# Side-chain swaps in a nanobody against an M10 metallopeptidase

The target, an M10 family metallopeptidase C-terminal domain-containing protein from Hyphomicrobiales: GEGDDVMTGGNGNDTFVFAAGFGKDTITDFSAGAGATDIVQFDHTIFADYAAVLAAAAQVGADTIITVDADNSLTLKNVSLSNLHQDDFRFVS

The starting nanobody: QVQLQESGGGLVQAGGSLRLSCAASGSLVSINPVTWYRQAPGKQREWVATMLSDGLKHYASSVEGRFTLSRDNAKNTVYLQMNSLKPEDTAVYYCNLYRGYTPYWGQGTQVTVSS

Predicted structure:
């Protein structure tokens, strides 16, 4: 949702959905990797594909931060950028 | 400003290899992410692989283990080594380079893999 959110999906397969203007959000327990158990879903207008996400991503300490602009970013806590996979993301119109 | 030129495409038999080059002018591949895409006739553009500025490499599942990224910073060039080529790898291959959040595209190079 909008605003700066801290999200915990818990066990199981979770989908975290982000629309334009989503703010500065944090996911505390995202399970990255091939055959994705958790998914980040972006509106296509934010990122068109996985390569766009990678270009916006940086490793900051233990975390991966995906930055759209000064007001909108997603922090994946304790997720190594090297462990991200195209299966972790979905892009919708 | 940033101009990209792909080269190295051609006709090759299945099981063969090609090395594609993405040469940049006016920018450094060592400080910007570089991505390879491909597009076959009648199909949507498909992500192939991305090299991040720090050298970290990501591959599409369909090419992992067969395609390898490398770069030569002195030549401002990123390479895509394509091994064990299959007919389904036939496409026009495009590189792009992100400068900040802005992608820049090359004109593409044709790869044709015959059975």
């Amino acid at each position: 949702g909008e605003g700066d959110d801290v999200m915990t999906g818990g066990n199981g397969n979770d989908t975290f959905v982000f629309a334009a203007g989503f703010g500065k959000d944090t996911i505390t327990d995202f399970s990255a990797g091939a055959g994705a158990t958790d998914i980040v879903q972006f509106d296509h207008t934010i990122f068109a594909d996985y390569a766009a996400v990678l270009a916006a991503a940086a490793q900051v300490g233990a975390d991966t931060i995906i930055t759209v602009d000064a007001d909108n970013s997603l922090t994946l806590k304790n997720v190594s950028l090297s462990n991200l996979h195209q299966d972790d993301f979905r892009f919708v119109s | 400003q940033v101009q990209l030129q792909e080269s190295g495409g051609g006709l090759v038999q299945a099981g063969g290899s090609l090395r594609l080059s993405c040469a940049a002018s006016g920018s450094l591949v060592s400080i910007n992410p570089v991505t390879w895409y491909r597009q076959a006739p009648g199909k949507q553009r498909e992500w192939v692989a991305t090299m991040l500025s720090d050298g970290l490499k990501h591959y599409a599942s369909s090419v992992e283990g067969r395609f390898t990224l490398s770069r030569d910073n002195a030549k401002n060039t990123v390479y895509l080594q394509m091994n064990s080529l299959k007919p389904e790898d036939t496409a026009v291959y495009y590189c792009n380079l992100y400068r900040g959040y802005t992608p820049y595209w090359g004109q593409g190079t044709q790869v044709t893999v015959s059975s």

The site centered on two helical patches of the target: Tyr50 to Ala56, rich in alanine and including Leu54, and another containing Leu81 and Ser82. Asp49 and the stretch from Thr67 to Ala70 lay at its edges. The nanobody began with CDR1 and CDR3 against the alanines, CDR2 against the leucines, and framework residues Tyr37 and Trp47 against target Asp49 and Tyr50, respectively.

Every structure and binding outcome here was computed, and none was measured. Residues are numbered sequentially along each chain, without an antibody numbering scheme, and all swaps are in the binder.

Trial 1. L52N/L56M replaced two CDR2 leucines: Leu52 had rested on target Leu54 and Leu81, and Leu56 on target Leu81 and Ser82. The variant was a far poorer predicted binder than the start, and it could not be placed reliably on the target. A polar asparagine may have suited the leucine patch badly, though the methionine could share the blame.

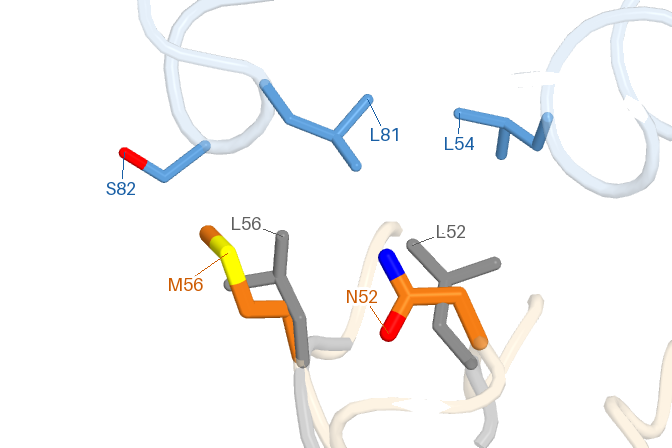
L52N/L56M laid onto the earlier pose near target Leu54, Leu81 and Ser82, with old side chains gray, new ones orange and target residues blue. Dashes in these pictures mark polar contacts in a single prediction; some don't hold up in repeat predictions, and the text doesn't count them.

Trial 2. T50I changed a CDR2 threonine that had touched target Leu54. Computed binding went up, and this became the running best. Ile50 lay against target Ala51, Leu54 and Ala55, probably because trading a hydroxyl for more hydrocarbon suited that nonpolar helix face. Other contacts shifted too, with binder Tyr101 reaching target Thr67 and Asp69 and binder Leu56 leaving target Leu81.

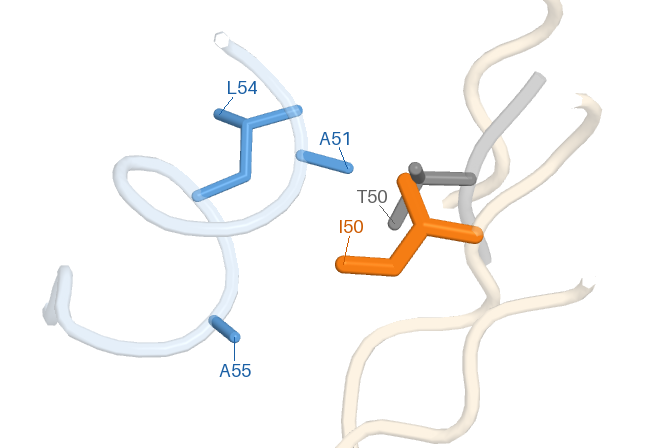
T50I with target Ala51, Leu54 and Ala55.

Trial 3. L56P altered a leucine whose remaining partner was target Ser82. The variant ranked about level with the running best and was not kept. Proline made no lasting contact with the target, suggesting that Leu56 had contributed little in this design.

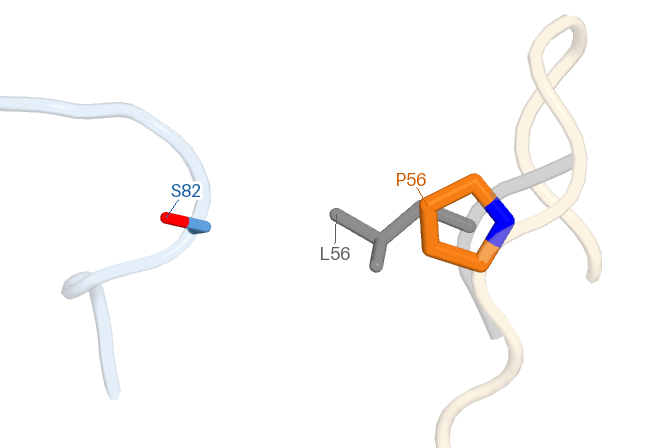
L56P with target Ser82.

Trial 4. Y98R replaced a CDR3 tyrosine that had leaned on target Ala55. The swap was expected to enhance affinity and was carried forward. Arg98 lay along target Ala55 and Ala56 and hydrogen-bonded to the backbone of target Thr67 and Val68. Arginine seems well suited here, since its hydrocarbon stem can cover alanines while its tip donates hydrogen bonds to carbonyl oxygens.

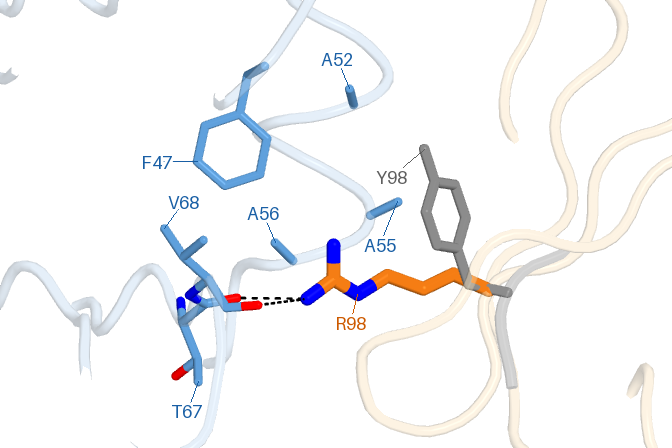
Y98R with target Phe47, Ala52, Ala55, Ala56, Thr67 and Val68.

Trial 5. G100D put an acidic side chain on a CDR3 glycine that had no stable contact with the target. Computed binding hardly moved, so the running best stayed. Asp100 also found no steady partner, which likely explains the indifference.

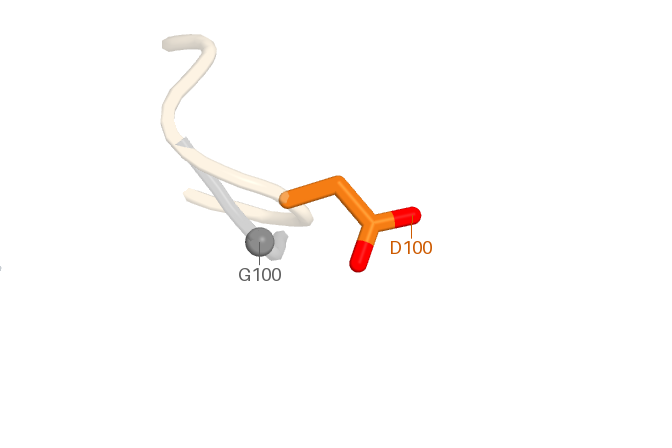
G100D, with no target residue close enough to be drawn.

Trial 6. I50M/Y101W changed Ile50, which sat on target Ala51, Leu54 and Ala55, and CDR3's Tyr101, which sat on target Thr67, Asp69 and Ala70. The pair ranked far lower than the running best, and no dependable binding position emerged. The longer methionine or the bulkier tryptophan might have spoiled the fit, but their effects could not be separated.

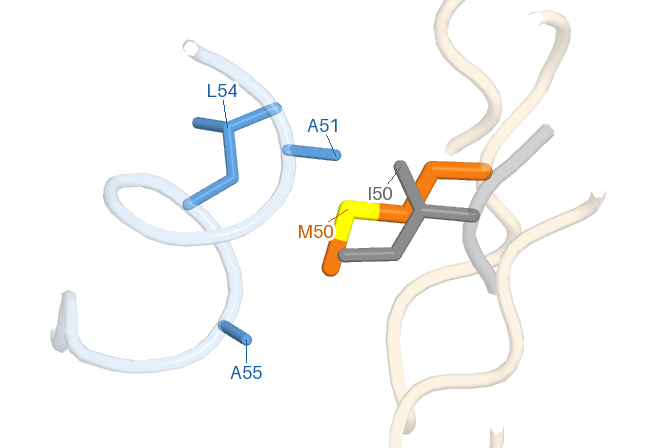
I50M with target Ala51, Leu54 and Ala55.

Trial 7. I50L/Y101N revisited the same isoleucine on the target's helix and the same tyrosine on its Thr67 to Ala70 stretch. This combination was computed to be strongly unfavorable. Leu50 kept target Ala51 and Leu54 but missed Ala55, while Asn101 only grazed target Val68. Binder Arg98 also lost its backbone hydrogen bonds and its contact with target Ala56. Weakened CDR3 anchoring was a plausible cause, though either swap could have contributed.

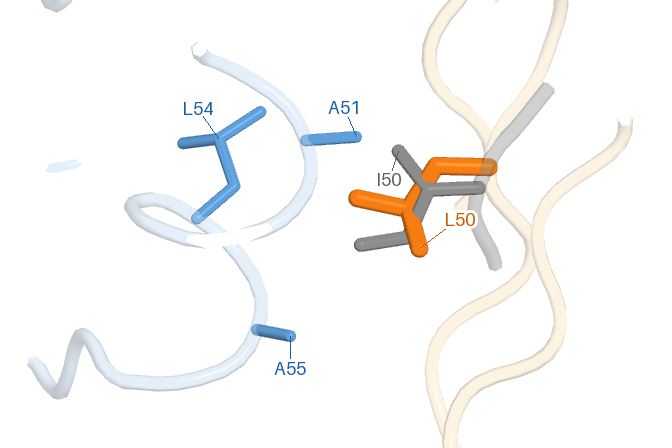
I50L with target Ala51, Leu54 and Ala55.

Trial 8. T35E replaced a CDR1 threonine that only brushed target Ala51. Computed binding fell sharply, leaving no trustworthy model of the complex. A longer, charged side chain may have been hard to accommodate against the alanines.

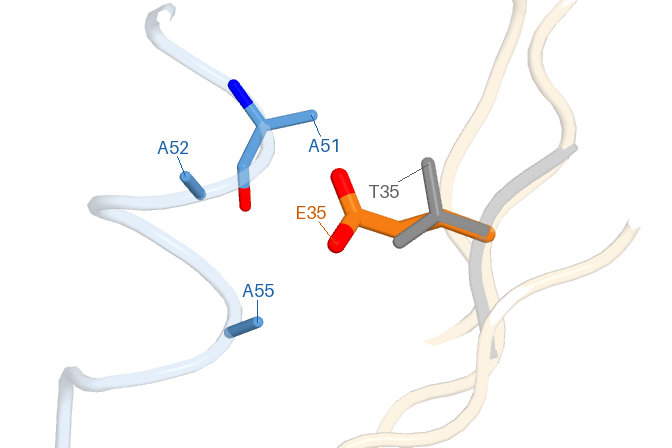
T35E laid onto the earlier pose near target Ala51, Ala52 and Ala55.

Trial 9. T35D put a shorter acid in place of that same threonine beside target Ala51. It was a much poorer predicted binder than the running best. Asp35 still just skimmed Ala51, but binder Ile50 and Arg98 both lost target Ala55, and binder Trp47 lost target Asp49. CDR2 gained contacts, including hydrogen bonds from His58 to target Tyr50 and the Leu81 backbone, without making up the difference. Since both acids fared badly, the likely problem was negative charge beside a nonpolar surface, more than length.

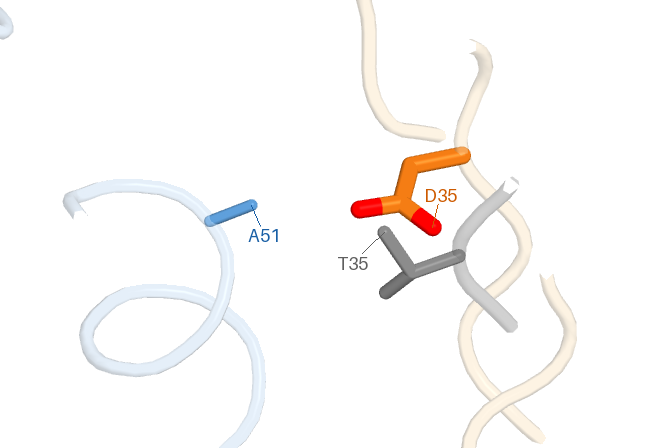
T35D with target Ala51.

Trial 10. H58F/G100D combined a change to CDR2's His58, then resting on target Leu54, with a change to Gly100, which had no steady partner. The variant ranked higher and became the running best, carrying both swaps forward. Phe58 stayed on Leu54, binder Leu52 and Leu56 regained target Leu81, and Asp100 remained unengaged. Because G100D alone had been neutral, H58F was the likelier source of the gain, perhaps by making the surface that faced the target's leucines more hydrophobic.

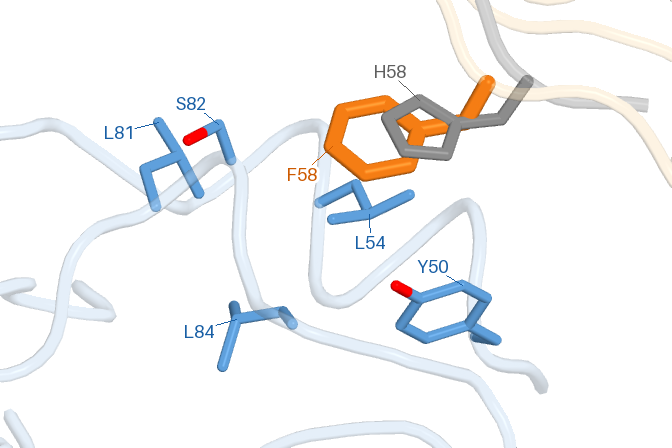
H58F with target Tyr50, Leu54, Leu81, Ser82 and Leu84.

Trial 11. F58V shrank the side chain that lay on target Leu54. Predicted affinity was essentially unchanged, and Phe58 was retained. Valine still reached Leu54, although binder Leu56 slipped off target Leu81. Nonpolar contact appeared to matter more at position 58 than an aromatic ring.

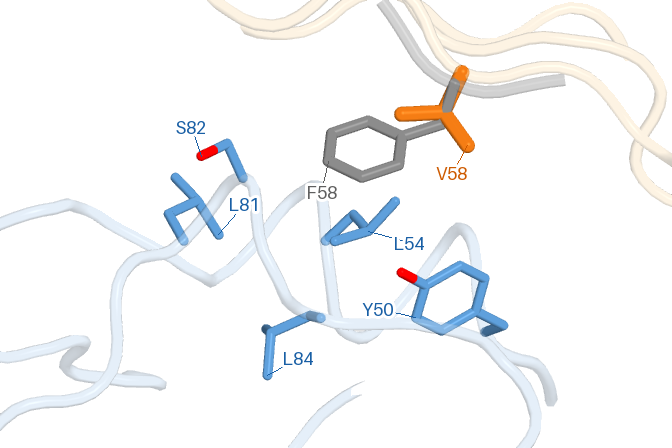
F58V with target Tyr50, Leu54, Leu81, Ser82 and Leu84.

Trial 12. Y101L removed the ring that covered target Thr67, Asp69 and Ala70. This swap was expected to reduce affinity and was dropped. Leu101 touched target Ala56 instead, while binder Arg98 lost Ala56 and its backbone hydrogen bonds, as it had in trial 7. The tyrosine therefore probably helped hold the arginine in place, besides making contacts of its own.

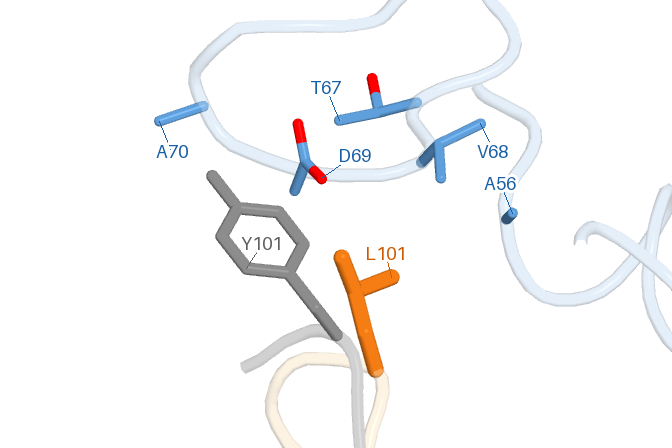
Y101L with target Ala56, Thr67, Val68, Asp69 and Ala70.

Trial 13. F58W enlarged the ring resting on target Leu54. The result ranked about the same as the running best, which stood. Trp58 spread over target Tyr50, Leu54 and Leu81 and hydrogen-bonded to Tyr50 and the Leu84 backbone, while binder Leu52 lost Leu54. That loss may have offset the additions, but the contacts did not clearly explain the tie.

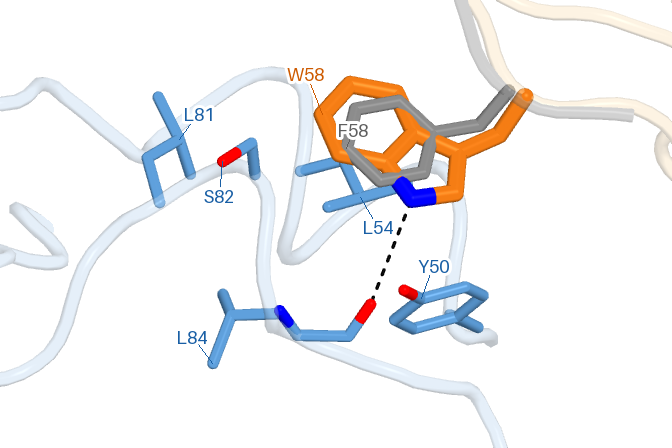
F58W with target Tyr50, Leu54, Leu81, Ser82 and Leu84.

Trial 14. I50N placed an amide where isoleucine had met target Leu54 and Ala55. Computed binding went down. Asn50 touched target Ala51 and Leu54 and hydrogen-bonded to the Ala51 backbone, but it missed Ala55, and binder Trp47 lost target Asp49. As with the original threonine, a polar group seemed a poorer match for this spot than isoleucine's hydrocarbon, even with a hydrogen bond available.

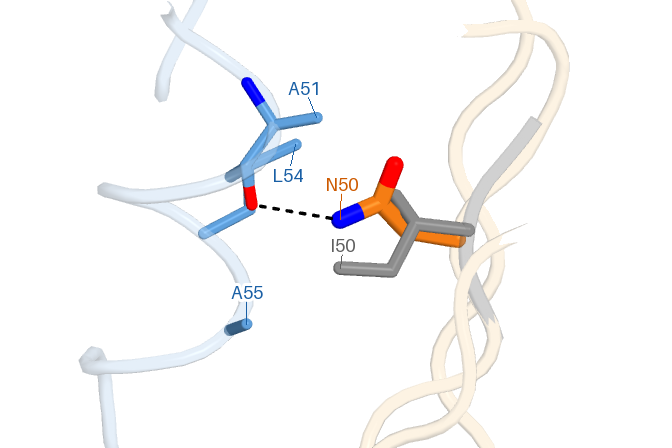
I50N with target Ala51, Leu54 and Ala55.

Trial 15. L56R/R98V replaced Leu56, which lay on target Leu81 and Ser82, and Arg98, which spanned target Ala55 and Ala56 and bonded to the Thr67 and Val68 backbone. Together they were computed to be highly unfavorable. Arg56 made only glancing contact with the leucine's old partners, and Val98 had no consistent contact at all. Losing the Arg98 anchor was a likely cause, though the new charge at position 56 may also have hurt.

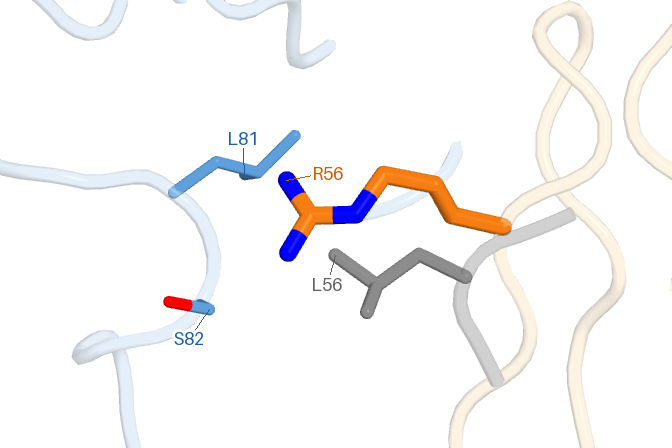
L56R with target Leu81 and Ser82.

Trial 16. L56E/R98Y changed the same leucine on target Leu81 and Ser82 and the same arginine bridging the target's helix and strand. The design ranked far below the running best. Glu56 kept only target Ser82, Tyr98 kept only target Ala55, and binder Tyr101 lost target Ala70. Trial 4 had already favored arginine over tyrosine, so the reversal probably explained part of the drop, while the glutamate's share remained unknown.

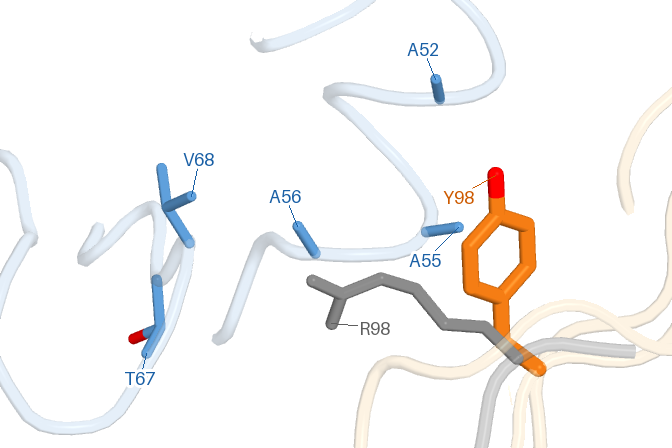
R98Y with target Ala52, Ala55, Ala56, Thr67 and Val68.

The overall best came from trial 10 and carried T50I/H58F/Y98R/G100D. It was a far better predicted binder than the start, with a confidently modelled interface.

Its sequence: QVQLQESGGGLVQAGGSLRLSCAASGSLVSINPVTWYRQAPGKQREWVAIMLSDGLKFYASSVEGRFTLSRDNAKNTVYLQMNSLKPEDTAVYYCNLRRDYTPYWGQGTQVTVSS

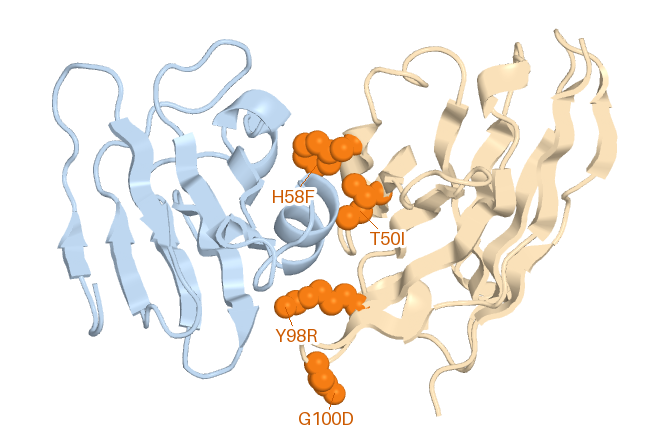
The whole final complex, with the target pale blue, the binder pale orange and the side chains that differ from the start as orange spheres.

For this target, the predictions favor a hydrophobic CDR2 over the helical patches. Isoleucine was the preferred residue at binder position 50, covering target Leu54 and Ala55. Position 58 accepted phenylalanine, valine or tryptophan about equally, and binder Leu52 and Leu56 completed the cover over target Leu81, although proline was tolerated at 56 in an earlier design. Binder Pro33, Tyr37 and Trp47 also belonged to the final interface but were never varied.

In CDR3, the predictions favor arginine at position 98, reaching the backbone of target Thr67 and Val68, with tyrosine at 101 beside it. Position 100 took glycine or aspartate equally well. They argue against acids at position 35, polar side chains at 50 and leucine at 101. Charges at 56, and the other replacements at 50, 52 and 101, deserve caution, but were seen only in paired swaps.